Nanobody variants against a Streptomyces nucleoside 2-deoxyribosyltransferase

The starting design was a 118-residue nanobody that sat against strands, loops and a short helix of a Streptomyces nucleoside 2-deoxyribosyltransferase, using all three CDRs and part of its framework.

Target sequence: MSQIKVLLVGGPSFFPPEERVQFTASLTEKIKHRFGAGYEHFLHEGEYEKLDGDDIPVFVWKTRTAIAE

Starting nanobody: QVQLVESGGGLVQPGGSLRLSCAASGFTISDTLMTWVRQAPGKGPEWIAVIFKSGRITRTDSTKGRFTISRDNAKNTLYLQMTSLKPEDTALYYCAKYQSSSQGSFYRGPGTQVTVSS

The predicted pose of the binder on its target:
Amino acid sequence: MSQIKVLLVGGPSFFPPEERVQFTASLTEKIKHRFGAGYEHFLHEGEYEKLDGDDIPVFVWKTRTAIAE
Amino acid sequence: QVQLVESGGGLVQPGGSLRLSCAASGFTISDTLMTWVRQAPGKGPEWIAVIFKSGRITRTDSTKGRFTISRDNAKNTLYLQMTSLKPEDTALYYCAKYQSSSQGSFYRGPGTQVTVSS
């Protein structure tokens, strides 16, 4: 199973930059990142960013959902 | 030698407007996504808006109707147009870009202070 390096952009300001580079198996499924009592949701919408000579797919923050109420 | 230098901050009354500028050098801003971030005293950084290479923008929900990111590629300059300013917008505002994919390296300027007070 190959993993795709991606960049998470947007979302809560306290989301550390070192956690914004992640790996995923699919560009068509959203990424849910657990943070505190909820998940931050990111989607790939066709944007790319050139880093270290590579075009890295960008996932853009869309929303947050709570785990429990 | 990437440099980002923000300007245009200052003291403004509630309801006022400001346009922040971010002069970039050492790279071409239309080749990378750019972002505006703010940091209020005692709080962590808060992203505000992103402009992608394509020119598409996205904004945080908290400022979506009042702040607009844009760029002038001929001047290699990023802008943040701020309207209907509120005291809660008081913060250090800076522009930023990602520098490296290996650890999510984040390059930012020193920022420009925006203070909204009567």

Numbering is sequential along each chain and follows no antibody scheme. All structures and binding changes here are computational predictions, not observations.

The binder's Leu33, Val50, Phe52 and Thr58 covered a nonpolar patch around target Val9 and Val60, while its Tyr98 lay against target Leu7, Arg20 and Leu51. Polar side chains met the target's acidic Glu45, Glu47, Glu49 and Asp52, and framework Trp47 rested on target Gly10 and Gly11. Each mutant was compared with the parent sequence, meaning the best design up to that point.

1. The binder was altered by Phe52→Tyr and Gly104→Met, and its predicted grip stayed about the same. The ring at 52 kept target Glu47 but left Val60, while the methionine settled against target Pro17, Glu18 and Val21. Loss and gain may have cancelled, and neither swap was kept.

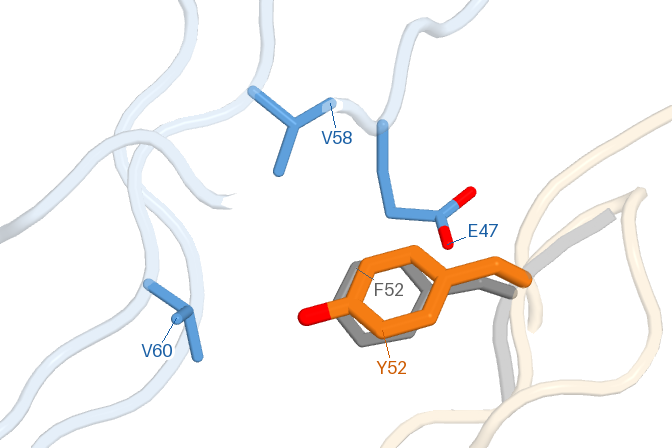
Phe52→Tyr near target Glu47, Val58 and Val60, with the old side chain gray, the new one orange and target residues blue. Throughout, dashed lines are the polar contacts of just the one model drawn; the discussion ignores those that don't recur across predictions.

2. Per the model, Thr58→Tyr with Phe106→Tyr probably boosted affinity. Threonine had reached only target Val60, whereas the larger ring also covered Val9 and Gly10. Binder position 106 stayed on target Pro17. Burying more nonpolar surface is a plausible reason, though the swaps were not separated. Both entered the parent sequence.

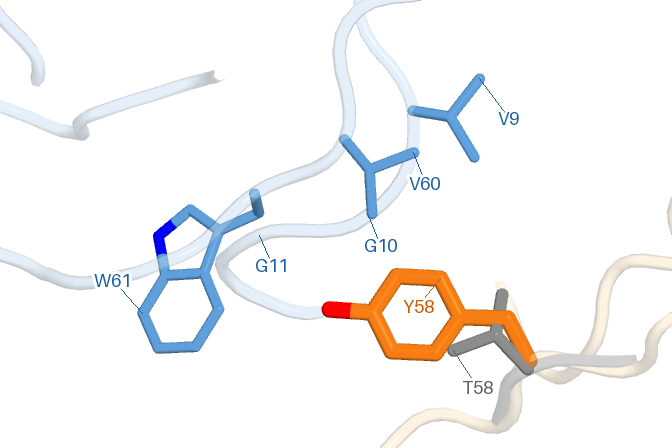
Thr58→Tyr near target Val9, Gly10 and Val60, with the old binder laid onto the new pose.

3. Engineered into the parent sequence, Val50→Thr loosened predicted binding and was dropped. Either side chain touched target Val9, but threonine brought a hydroxyl to a hydrophobic contact, probably at a desolvation cost. The binder's Trp47 also lost its hydrogen bonds to the backbone of target Gly11 and Pro12.

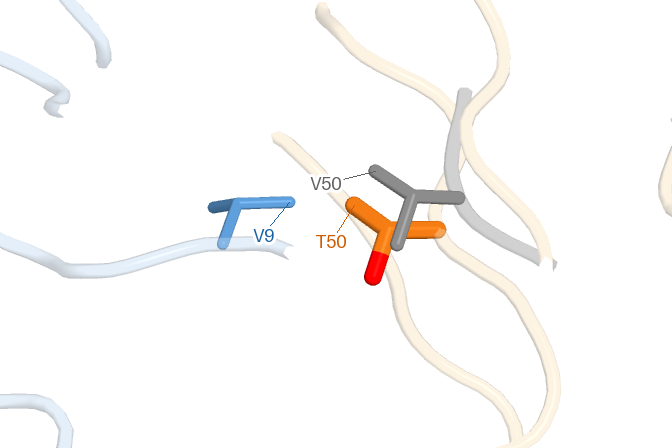
Val50→Thr beside target Val9.

4. When Phe52→Tyr and Arg56→Tyr were made, the binder was predicted to bind far worse. In the parent sequence, Phe52 lay on target Val9, Glu47 and Val60, and Arg56 formed a salt bridge with that glutamate. Tyrosine cannot replace the charge, but the mutant could not be placed reliably, so no new contacts could explain the result. It was discarded.

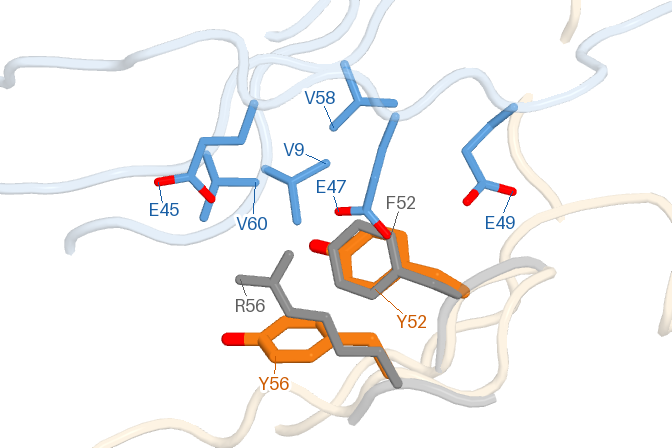
Phe52→Tyr and Arg56→Tyr laid onto the earlier design's pose, near target Val9, Glu47 and Val60.

5. Lys53→Asn with Gly104→Met appeared to impair modelled binding severely. Binder position 53 traded its backbone hydrogen bond to target Glu49 for contact with Lys50, and the binder's Leu33 lost its own bond to Glu49. The methionine reached target Glu18 and Val21. Gly104→Met had been tolerated in mutant 1, but in another background, so the cause remained uncertain. Neither swap was kept.

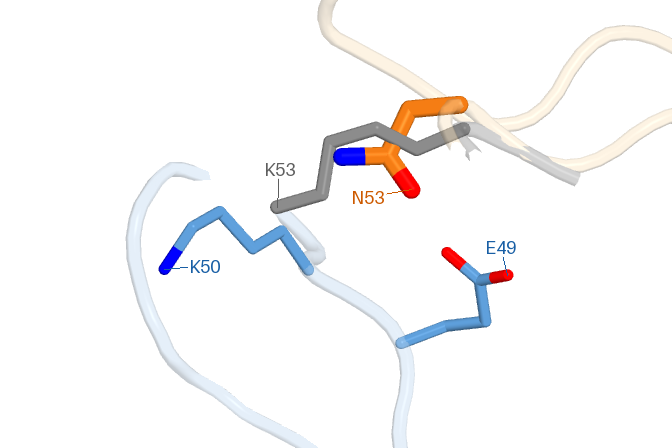
Lys53→Asn near target Glu49 and Lys50, with the old binder laid onto the new pose.

6. With Lys53→Ser, the binder was predicted to bind more tightly. Serine kept the backbone hydrogen bond to target Glu49 and added one from its side chain, while the binder's Lys97 gained a salt bridge with target Asp52. A short, well-placed hydroxyl seemingly served this glutamate better than a long, charged chain. Ser53 joined the parent sequence.

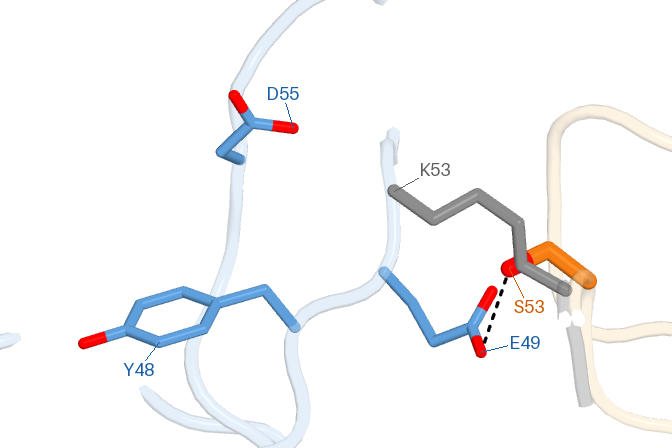
Lys53→Ser near target Tyr48, Glu49 and Asp55.

7. The binder was altered by Gln103→Gly, which loosened its predicted grip. Both residues merely grazed target Glu18, so the local contacts explained little. Glycine may have made CDR3 more flexible; the binder's Tyr98 did lose its hydrogen bond to target Arg20. Gln103 stayed.

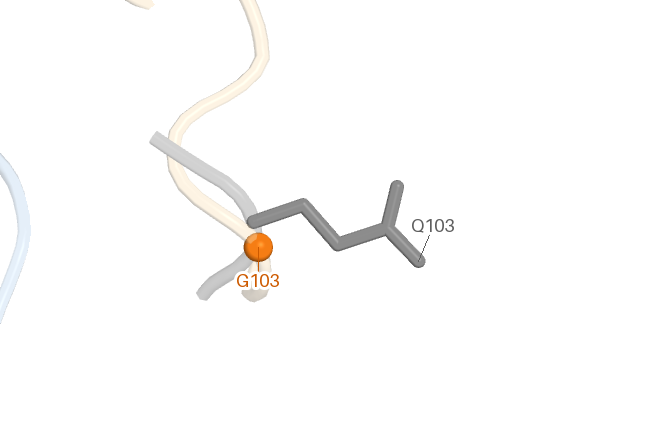
Gln103→Gly, with no target residue close enough to be drawn.

8. Per the model, Leu33→Phe with Gln99→Leu probably raised affinity. The pose shifted. Binder position 33 left target Val9 for Leu7 and Leu51, stayed against Glu49, and paired its backbone with that of Lys50. The binder's Asp31 likewise paired with target Asp52 and Gly53, while position 99 remained peripheral. CDR1 seemed better seated, although neither swap was tested alone. Both were carried forward.

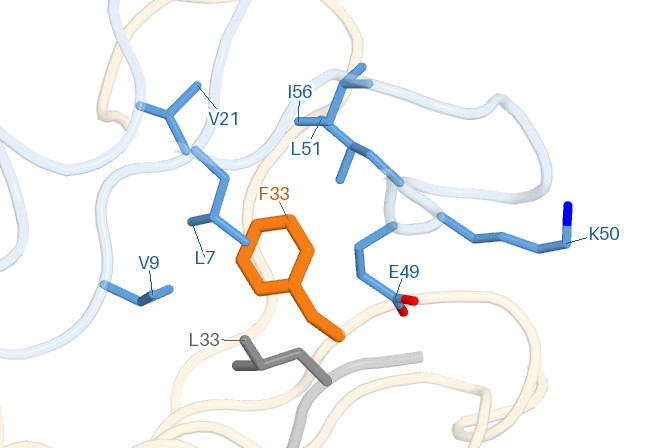
Leu33→Phe among target Leu7, Glu49, Lys50 and Leu51.

9. Introduced into the parent sequence, Ser101→Glu and Gln103→Ser roughly preserved predicted binding. Binder position 101 only brushed target Lys5 before and after, and the shorter side chain at 103 kept target Phe23 while giving up Gln22. These positions seemed to have some latitude, but the parent sequence stood.

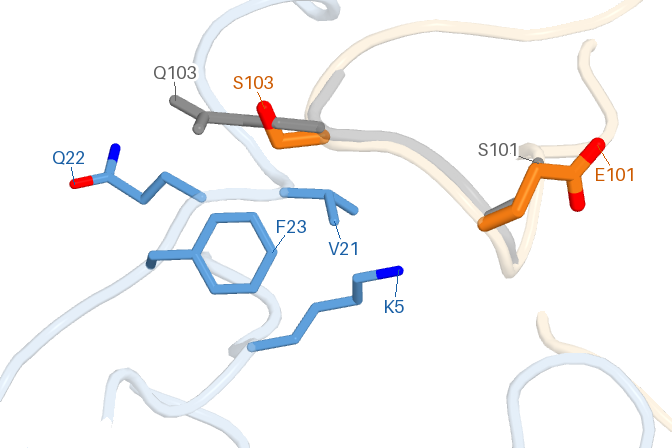
Gln103→Ser and Ser101→Glu near target Lys5, Gln22 and Phe23.

10. Once Tyr58→Leu and Gln103→Ser were made, computed binding was far worse. The tyrosine had covered target Val9 and Val60 and hydrogen-bonded to Glu47; leucine scarcely reached the valines. The binder's Ser103 also lay away from target Gln22 and Phe23. Its tolerance in mutant 9 hinted that the lost tyrosine mattered more, without establishing it. Both swaps were dropped.

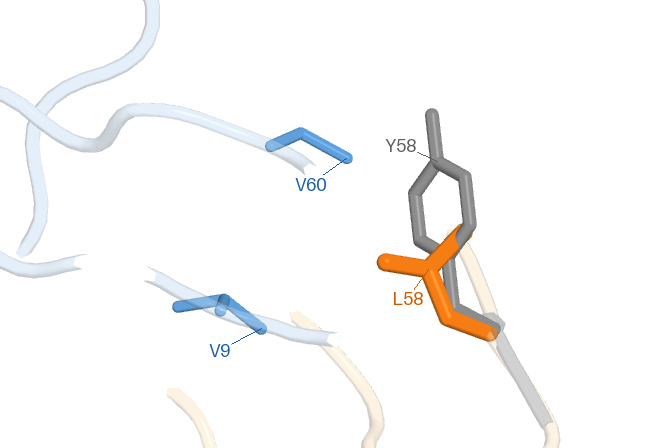
Tyr58→Leu near target Val9 and Val60, with the old binder laid onto the new pose.

11. Asp31→Glu with Phe33→Ile appeared to weaken modelled binding greatly. The glutamate lost the backbone pairing with target Asp52 and Gly53. Isoleucine still met target Leu7 and Leu51 but no longer paired with Lys50. Hydrophobic contact alone was apparently not enough to seat CDR1, and the mutant was set aside.

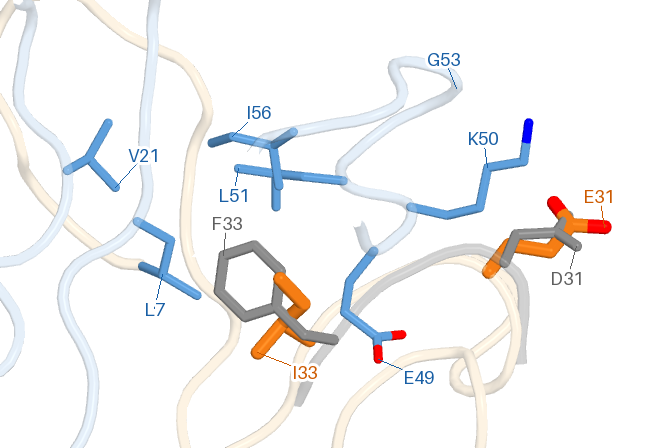
Phe33→Ile and Asp31→Glu near target Leu7, Lys50, Leu51 and Gly53.

12. With Phe52→His and Ser53→Asp, the binder was predicted to bind far less tightly. Its Phe52 had been nestled among target Leu7, Val9, Glu47, Glu49 and Val58, with its Ser53 bonded to Glu49. A polar ring on that patch and a carboxylate beside a glutamate could both be costly, but no dependable pose emerged to support either idea. Neither swap was kept.

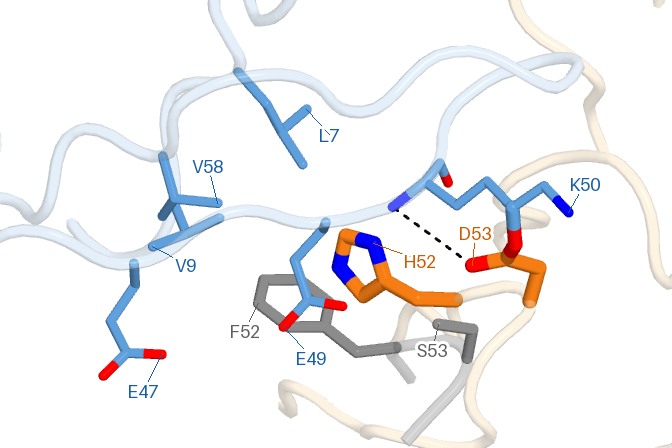
Phe52→His and Ser53→Asp with target Leu7, Val9, Glu49 and Val58.

13. The binder was altered by Phe33→Val and Tyr58→Phe, and its predicted grip loosened sharply. Valine retained only target Leu7. The phenylalanine at 58 still covered target Val9 and Val60 but had no hydroxyl for Glu47. Either loss could have contributed, and the parent sequence stood.

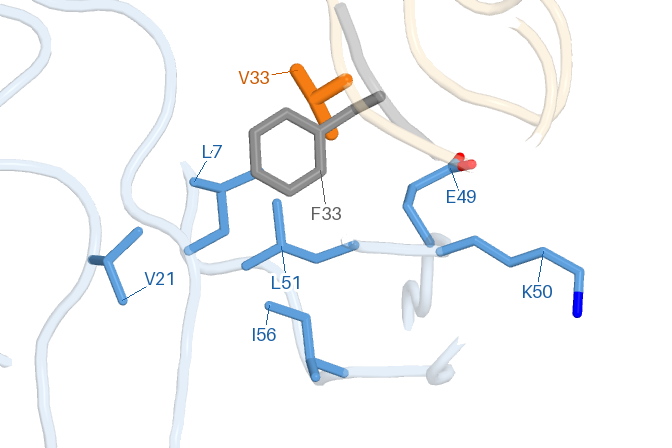
Phe33→Val near target Leu7, Glu49, Lys50 and Leu51.

14. Per the model, Asp31→Gln with Phe52→Tyr probably lowered affinity a great deal. Glutamine kept the backbone pairing with target Asp52 and Gly53, but the pose shifted and the tyrosine lost target Glu47 and Val58. The binder's Phe33 also came unpaired from target Lys50. The added hydroxyl may have fitted poorly in this background, though it was not tested alone. The mutant was discarded.

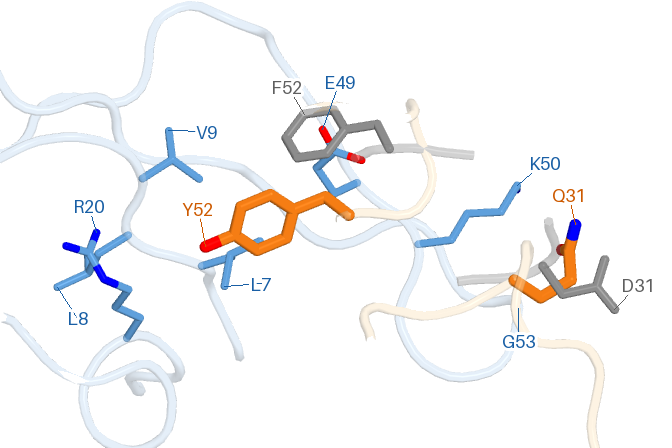
Phe52→Tyr and Asp31→Gln near target Leu7, Val9, Glu49, Lys50 and Gly53.

15. Built into the parent sequence, Phe52→His and Ser54→Arg greatly loosened predicted binding. Histidine hydrogen-bonded to target Glu49 but abandoned Leu7, Val9, Glu47 and Val58. Arginine, like the serine before it, only skimmed target Glu49. The new polar contact presumably could not repay the lost packing, and both swaps were dropped.

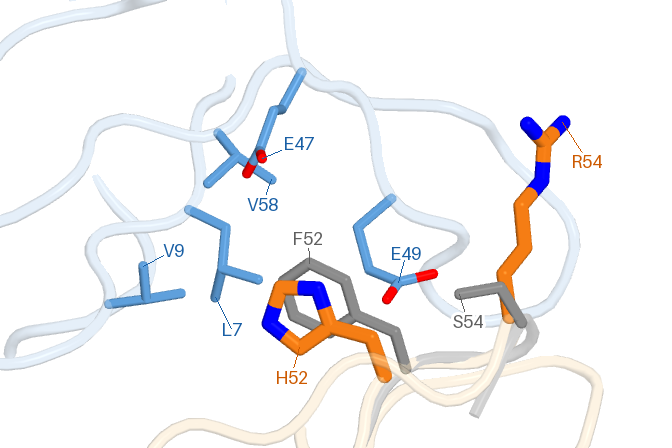
Phe52→His and Ser54→Arg near target Leu7, Val9, Glu47, Glu49 and Val58.

16. When Tyr98→Trp and Ser102→Trp were made, the binder was expected to bind far worse. Its Trp98 stayed on target Pro17 and Val21 but lacked the tyrosine's hydrogen bond to the Pro17 backbone. Position 102, already marginal, found no stable partner. The extra bulk seemed to buy nothing, and neither swap was kept.

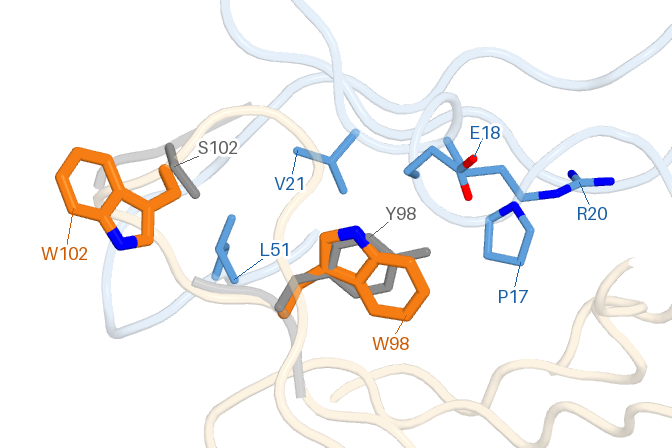
Tyr98→Trp and Ser102→Trp near target Pro17, Arg20 and Val21.

17. Phe52→Leu with Ser100→Thr appeared to impair computed binding. Leucine held only target Glu49, suggesting that it lacked the ring's reach across the nonpolar patch. Threonine kept the backbone bond to target Lys5 and lay on Leu51 and Asp52, but lost serine's hydrogen bond to that aspartate. The parent sequence stood.

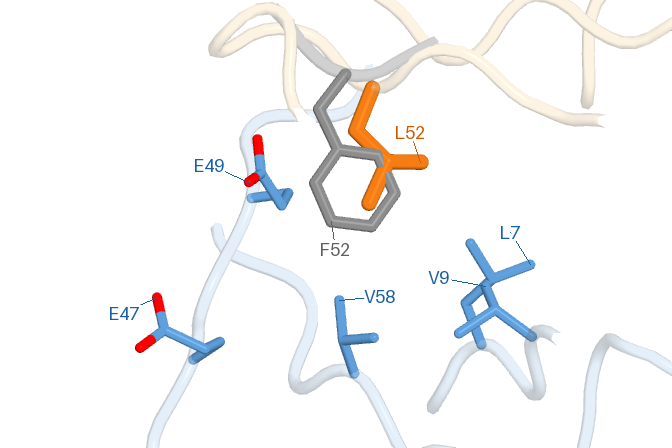
Phe52→Leu near target Leu7, Val9, Glu49 and Val58.

18. With Gly104→Arg, the binder was predicted to bind less tightly. Arginine lay against target Glu18 and formed a salt bridge with Glu19, but the glycine's backbone pairing with target Val21 disappeared. That pairing was probably worth more than the new ion pair, and Gly104 stayed.

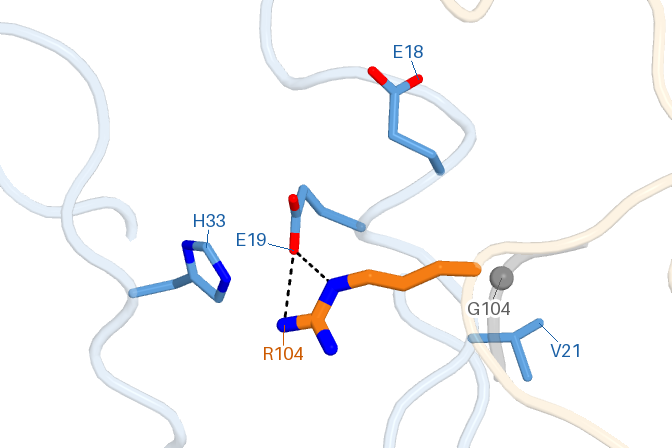
Gly104→Arg near target Glu18, Glu19 and Val21.

19. The binder was altered by Arg56→His and Ser100→Glu, leaving its predicted grip about as it was. Histidine gave up the salt bridge with target Glu47. Glutamate kept the backbone bond to target Lys5 and contact with Leu51, but brought its charge close to target Asp52 and Asp54. The contacts did not explain why this was tolerated. Neither swap was adopted.

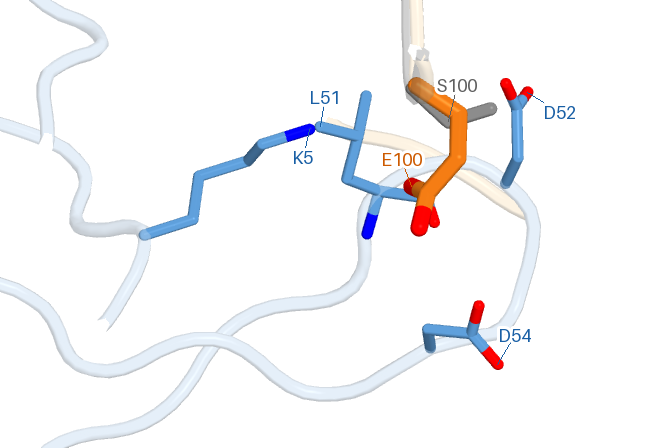
Ser100→Glu near target Lys5, Leu51, Asp52 and Asp54.

The best design overall was mutant 8, which carried Leu33→Phe, Lys53→Ser, Thr58→Tyr, Gln99→Leu and Phe106→Tyr. It was predicted to bind far better than the start, with a confidently modelled interface.

Final nanobody: QVQLVESGGGLVQPGGSLRLSCAASGFTISDTFMTWVRQAPGKGPEWIAVIFSSGRIYRTDSTKGRFTISRDNAKNTLYLQMTSLKPEDTALYYCAKYLSSSQGSYYRGPGTQVTVSS

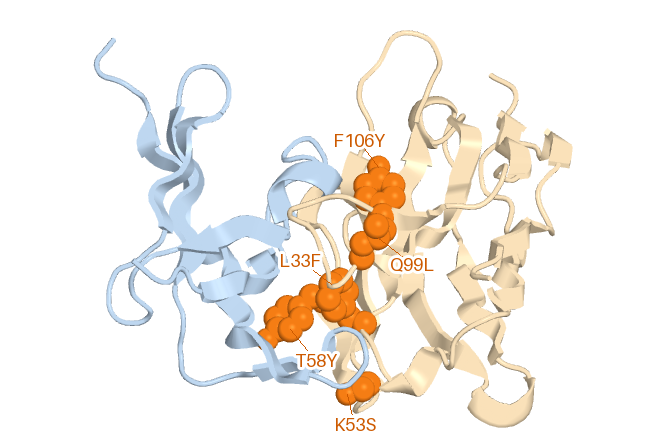
The whole final complex, with the target pale blue, the binder pale orange and side chains that differ from the start as orange spheres.

The predictions favored aromatic rings over the target's nonpolar strand residues Leu7, Val9, Leu51, Val58 and Val60. The binder's Phe33, Phe52 and Tyr58 supplied them, with nonpolar Val50 alongside. At the acidic rim, the hydroxyls of binder Ser53 and Tyr58 met target Glu49 and Glu47 respectively, and the serine was the only gain isolated by a single swap. Backbone pairing completed the fit, joining binder Asp31 and Phe33 to the target's Lys50–Gly53 stretch and binder Gly104 to target Val21. The binder's Trp47, Tyr98 and Tyr106 gathered around target Pro17.

The predictions disfavored a polar side chain at binder position 50, glycine at 103 and arginine at 104. They also went against mutants with smaller aliphatic residues at 33, 52 or 58, histidine at 52, or tryptophans at 98 and 102, although that evidence came from paired swaps. Tyrosine at 52 never accompanied a gain, while positions 56, 100 and 101 allowed some change of charge. Overall, they favored keeping the ring packing and backbone hydrogen bonds over adding positive charge against this acidic surface.